Q: The target is an adenylate cyclase from Desulfovibrionaceae: MPMETELKYLGVNLDDVRHRLQALGADFQGKRFESNIVFDDEQRSLKGRGILVRLRDDGRRILTLKRPPAGPVPEGVKAWDEHETRIDDPGVIETLLGTLGYAPAFSYEKVREEWILEGCHICLDQMPFGDFLEIEGDPLAIPVAASALGVKSCEASTKNYHQLNREHREAVGLEPRESFVFDSDKKKALLAQLSKASESGQIPHRS

The starting nanobody, numbered sequentially along its chain, is: QVQLQESGGGLVQAGGSLRLSCAASGNAASSVGFGWYRQAPGKEREFVAAIFRNVPPIYADSVKGRFTISRDNAKNTVYLQMNSLKPEDTAVYYCASKLGQYWGQGTQVTVSS

A: All structures and binding outcomes here come from computation, not measurement.

Q: In the binder's CDR2, Phe52 rests against the target's Leu24, Val144 and Ala148, and Ile58 against its Ser147 and Ala148. Say what p.Phe52Gly with p.Ile58Asn does to the interaction.

A: It loosens the predicted interaction greatly, leaving no reliable binding position. Stripping two hydrophobic side chains from a mostly nonpolar patch probably costs too much packing, though neither swap can be blamed individually.

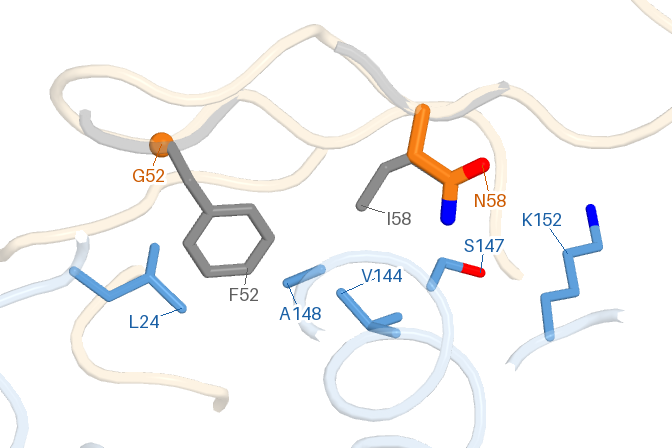
The p.Phe52Gly and p.Ile58Asn variant overlaid on the earlier pose near target Leu24, Val144, Ser147 and Ala148, with old side chains gray, new ones orange and target residues blue. Only one of the repeated predictions is pictured each time, with dashes for its possible hydrogen bonds; the text follows the consensus of the predictions, so the two can differ.

Q: The binder's Val32, in CDR1, touches the target's Glu118 and hydrogen-bonds to it through the backbone. With p.Val32His, plus p.Phe52Leu at that same nonpolar patch, is binding tightened or loosened?

A: Greatly loosened, by the look of the prediction, again without a dependable pose. Leucine may not fill the space the ring does, or histidine may suit its spot poorly. The starting sequence remains the working design.

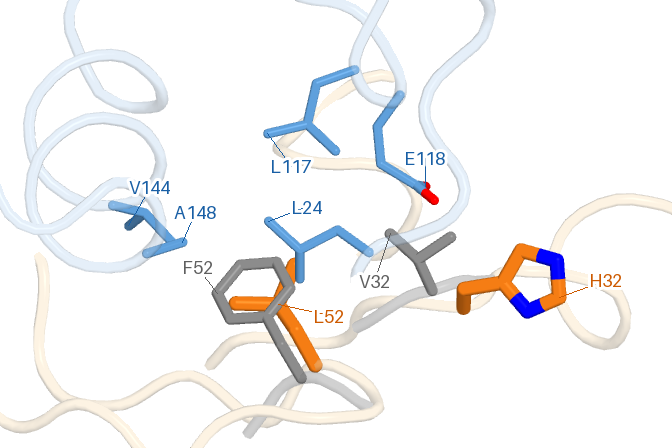
Swaps p.Val32His and p.Phe52Leu near target Leu24, Glu118, Val144 and Ala148.

Q: The binder's Pro57, in CDR2, has no lasting target contact, while Gln101, in CDR3, hydrogen-bonds to the backbone of the target's Glu118. Does the p.Pro57Asp and p.Gln101Lys variant hold on as well as before?

A: Yes, and it is predicted to hold better, so it becomes the working design. Asp57 makes no steady contact, and Lys101 lies against the target's Gly119. Framework residues Tyr37 and Arg45 now meet the target's Leu140, with Tyr37 hydrogen-bonding to its backbone, while the binder's Lys98 and Leu99 each lose a contact with Glu118. The broader footprint may explain the gain.

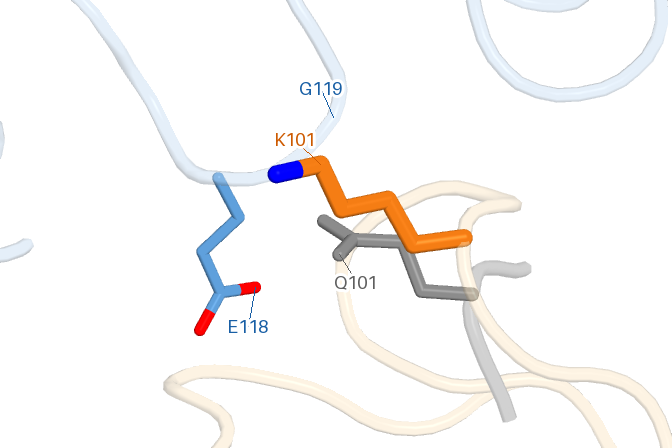
Swap p.Gln101Lys beside target Glu118 and Gly119.

Q: In CDR1, Ser31 hydrogen-bonds to the target's Glu118, and Gly33 only grazes it. Say what p.Ser31Thr with p.Gly33Leu does.

A: It loosens the modelled interaction substantially. Thr31 keeps the hydrogen bond and Leu33 still only grazes Glu118. The binder's Leu99 gains the target's Val144, and its Ile58 loses the target's Ala148. These small shifts don't explain so large a drop.

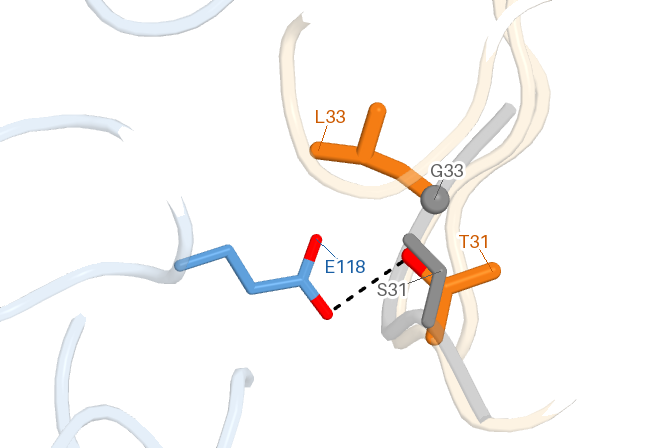
Swaps p.Ser31Thr and p.Gly33Leu beside target Glu118.

Q: In CDR2, Arg53 leans on the target's Leu24, and Ile58 on its Ser147 and Ala148. With p.Arg53Trp and p.Ile58His, is binding tightened or loosened?

A: Much loosened, in the prediction. Trp53 hardly reaches the target's Ala23 and Leu24, and His58 keeps only Ser147. Despite new contacts elsewhere, the binder's Phe52 loses Leu24, Arg45 loses Leu140, and Lys98 loses a backbone hydrogen bond with the target's Gly119. The two rings may unsettle how the binder sits.

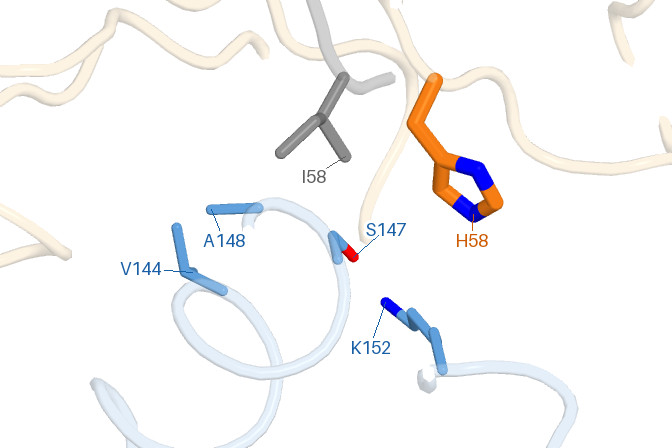
Swap p.Ile58His near target Val144, Ser147 and Ala148.

Q: Leu99, in CDR3, nestles among the target's Leu117, Cys120 and Ala145. Does the p.Leu99Ile variant hold on as well?

A: No, it is expected to hold less well. Ile99 touches Leu117 and the target's Ala141 but misses Cys120 and Ala145, and the binder's Lys101 leaves the target's Gly119. The two side chains are equal in size, so shape probably matters: isoleucine branches nearer the backbone.

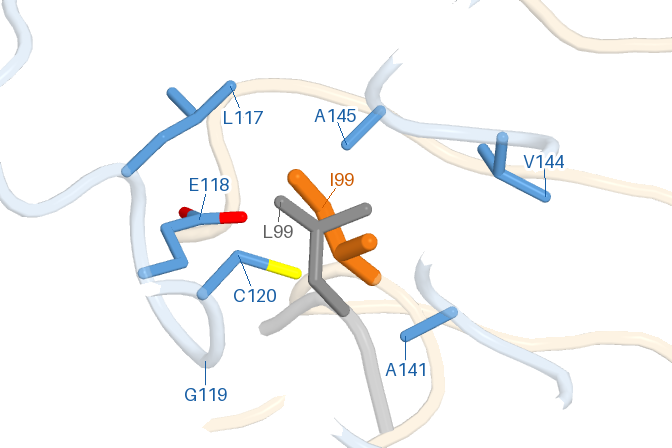
Swap p.Leu99Ile among target Leu117, Cys120, Ala141 and Ala145.

Q: Gly100, in CDR3, just brushes the target's Asp138 and Ala141. Say what p.Gly100Asn does.

A: It tightens the predicted interaction and joins the working design. Asn100 sits against both residues and hydrogen-bonds to Asp138, although the binder's Trp103 loses the target's Leu140. An amide can donate a hydrogen bond to a carboxylate, and it likely fills space that glycine leaves empty.

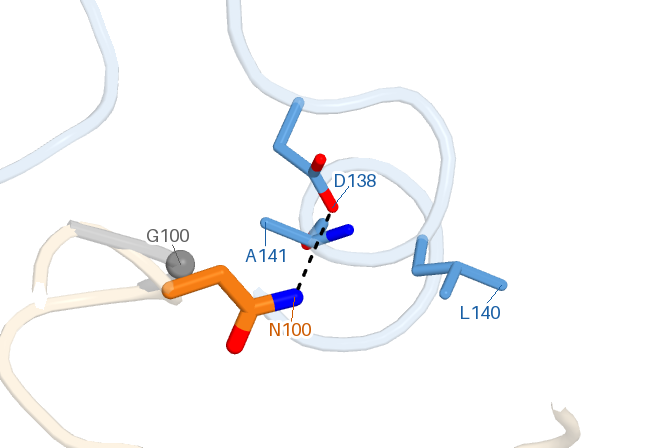
Swap p.Gly100Asn beside target Asp138, Leu140 and Ala141.

Q: The binder's Arg53 touches the target's Leu24, and its Leu99 now meets the target's Leu117, Cys120, Ala141 and Ala145. With p.Arg53Lys and p.Leu99Tyr, is binding tightened or loosened?

A: Sharply loosened, as modelled. Lys53 finds no lasting contact, and the binder's Ile58 loses the target's Ala148. Tyr99 keeps all of leucine's partners and adds the target's Val144, but more contact need not mean a better fit. Its bulky, polar-tipped ring may crowd this hydrophobic spot, though the two swaps can't be separated.

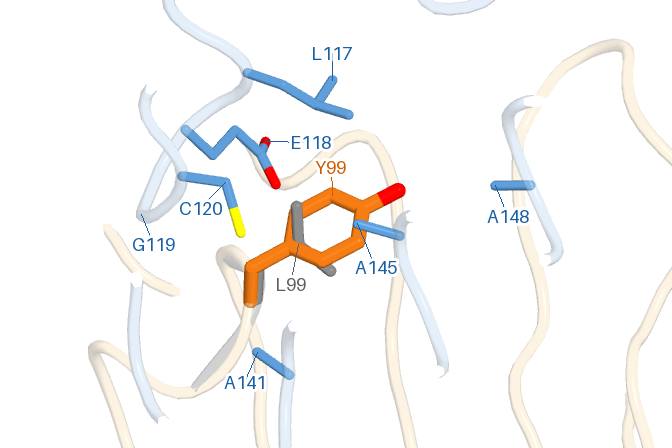
Swap p.Leu99Tyr among target Leu117, Cys120, Ala141 and Ala145.

Q: In CDR1, Val32 has its contact and backbone hydrogen bond with the target's Glu118, which Gly33 scarcely touches. Does the p.Val32Ile and p.Gly33Asn variant hold on as well?

A: Yes, and better still in the prediction, so both swaps carry forward. Ile32 keeps valine's contacts and extends to the target's Gly25 and Leu117. Asn33 adds a backbone hydrogen bond to Glu118, the binder's Lys98 forms a salt bridge with it, and Leu99 gains the target's Val144. Together these seem to outweigh lost hydrogen bonds from the binder's Ser31 and Tyr37 and reduced packing by its Asn54.

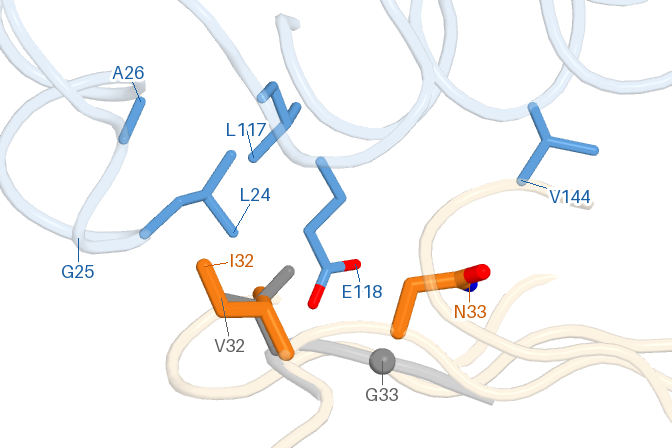
Swaps p.Val32Ile and p.Gly33Asn near target Gly25, Leu117 and Glu118.

Q: The binder's Phe52 covers the target's Leu24, Val144 and Ala148, while its Asn100 hydrogen-bonds to the target's Asp138 and touches Ala141. Say what p.Phe52His with p.Asn100Ile does.

A: It loosens the computed interaction severely, and no trustworthy pose emerges. Histidine brings polarity to a greasy patch, and isoleucine's side chain cannot hydrogen-bond to Asp138. Either mismatch could be responsible.

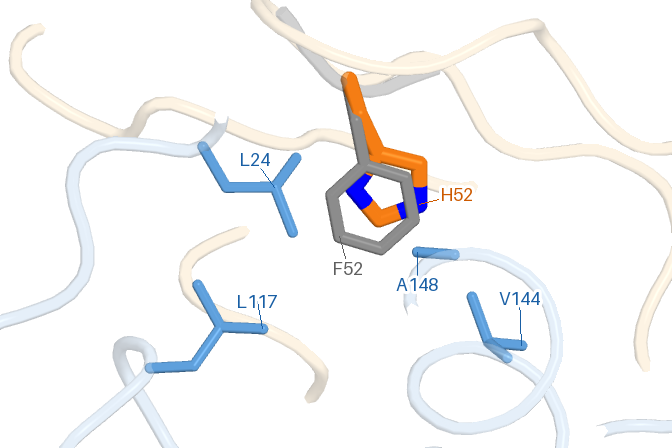
Swap p.Phe52His overlaid on the earlier pose near target Leu24, Val144 and Ala148.

Q: The binder's Ser31 now only skims the target's Glu118, while Ile32 bonds to it and packs against the target's Gly25 and Leu117. With p.Ser31Asp and p.Ile32Thr, is binding tightened or loosened?

A: Loosened, going by the model. Asp31 has no steady partner, Thr32 hardly meets Glu118, and the salt bridge from the binder's Lys98 disappears. Threonine offers less nonpolar surface, and an added negative charge near Glu118 may also be unwelcome.

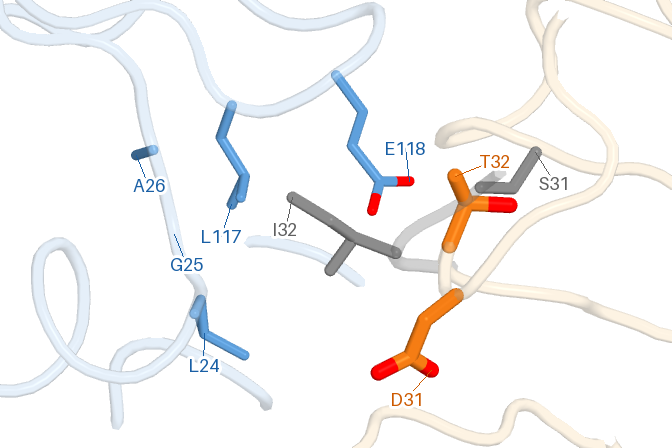
Swaps p.Ser31Asp and p.Ile32Thr near target Gly25, Leu117 and Glu118.

Q: The binder's Ile32 reaches the target's Gly25, Leu117 and Glu118, and Asn33 has a backbone hydrogen bond to Glu118. Does the p.Ile32Val and p.Asn33Tyr variant hold on as well?

A: No, its predicted hold is weaker. Val32 keeps only Glu118, and Tyr33 trades the hydrogen bond for contact with the target's Val144. The binder's Ser31 regains its bond, but Phe52 and Val55 lose the target's Leu24, and Ile58 loses its Ser147. The tyrosine ring may be nudging CDR2 away.

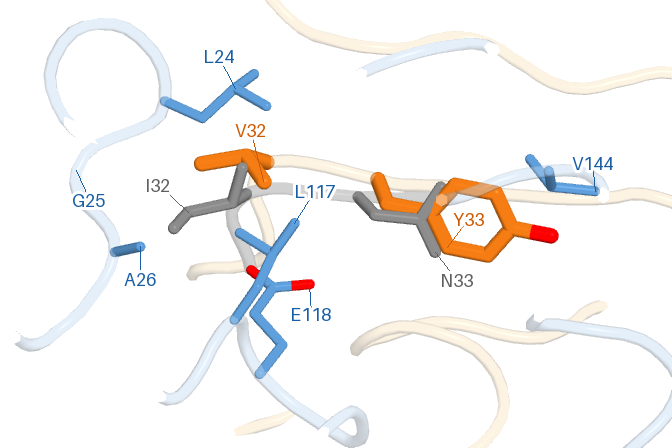
Swaps p.Ile32Val and p.Asn33Tyr near target Leu117, Glu118 and Val144.

Q: The binder's Arg53 still leans on the target's Leu24. Say what p.Arg53Val does.

A: Nothing notable; the predicted interaction holds, and the working design keeps arginine. Val53 only grazes Leu24, while the binder's Ile32 picks up Leu24 and gives up the target's Gly25. Arginine's charge and length thus seem dispensable. That casts some suspicion on the swaps paired earlier with Trp53 and Lys53, without clearing either of those two.

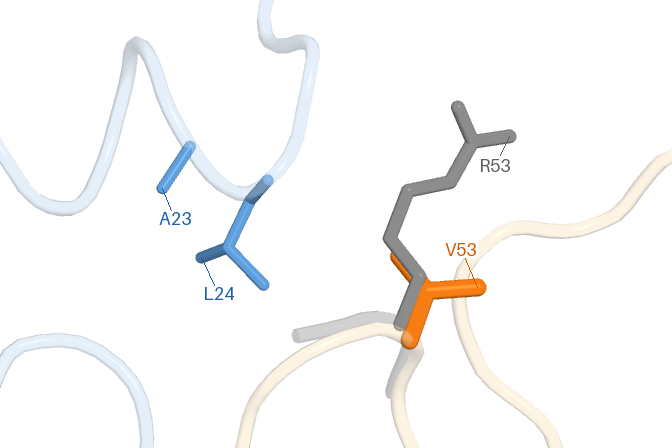
Swap p.Arg53Val beside target Ala23 and Leu24.

Q: Val55, in CDR2, also sits against the target's Leu24. With p.Val55Ile, is binding tightened or loosened?

A: Seemingly neither, in the prediction, so valine stays. Ile55 keeps Leu24 and adds the target's Ala148. There appears to be room for one more carbon, but little reward for it.

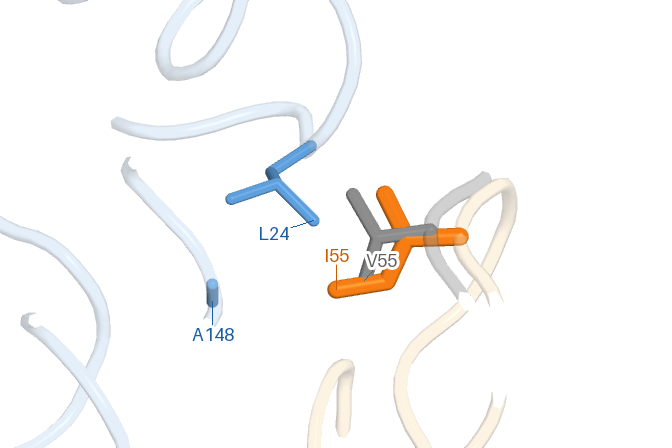
Swap p.Val55Ile between target Leu24 and Ala148.

Q: Starting again from the binder's Val55 against the target's Leu24, does the p.Val55Phe variant hold on as well?

A: No, it is predicted to hold far less well, with no convincing pose. Since valine and isoleucine both fit, the rigid ring is probably too large for this space.

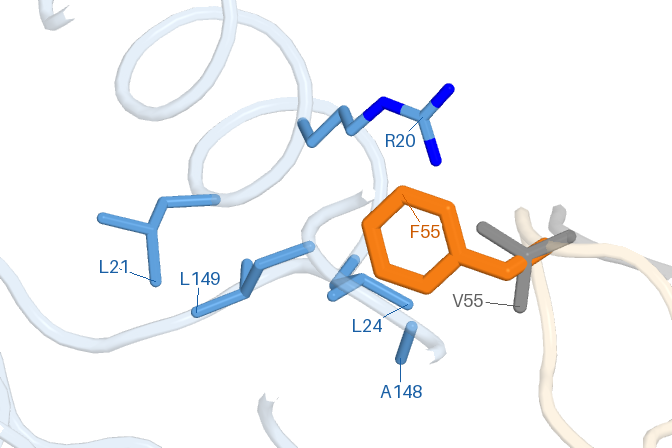
Swap p.Val55Phe overlaid on the earlier pose near target Arg20, Leu24, Ala148 and Leu149.

Q: Which design comes out best?

A: The one combining p.Val32Ile, p.Gly33Asn, p.Pro57Asp, p.Gly100Asn and p.Gln101Lys. It has a confidently modelled interface and is predicted to bind far better than the start: QVQLQESGGGLVQAGGSLRLSCAASGNAASSINFGWYRQAPGKEREFVAAIFRNVPDIYADSVKGRFTISRDNAKNTVYLQMNSLKPEDTAVYYCASKLNKYWGQGTQVTVSS

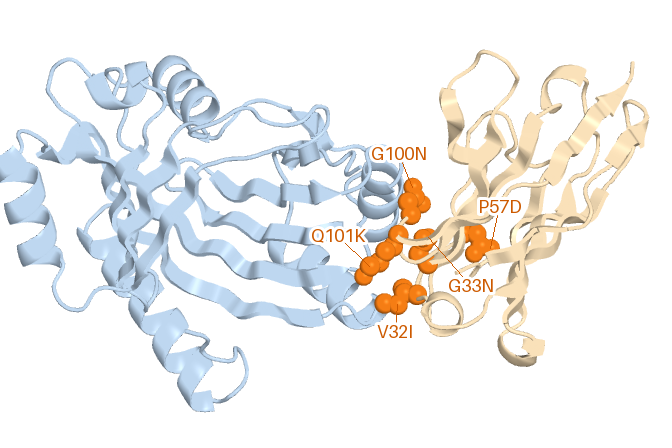
The whole final complex, with the target pale blue, the binder pale orange and the changed side chains as orange spheres.

Q: What does this target want from a binder?

A: The predictions favor well-fitted hydrophobic side chains on the target's nonpolar surface around Leu24, Leu117, Val144 and Ala148. On the binder, that means Phe52, Leu99, Ile32, Ile58 and valine or isoleucine at 55, with framework Phe47 on the target's Val144 and Tyr37 and Arg45 on its Leu140. The support for Phe52, Ile32 and Ile58 comes only from paired swaps.

They also favor polar partners for the target's acidic residues: Asn100 for Asp138 and, for Glu118, a salt bridge from Lys98 and backbone hydrogen bonds from Ile32 and Asn33. Binder position 53 tolerates valine as well as arginine.

They disfavor phenylalanine at binder position 55 and isoleucine at 99. Less certainly, they argue against replacing Phe52, placing polar side chains at 32 or 58, or putting leucine or tyrosine at 33.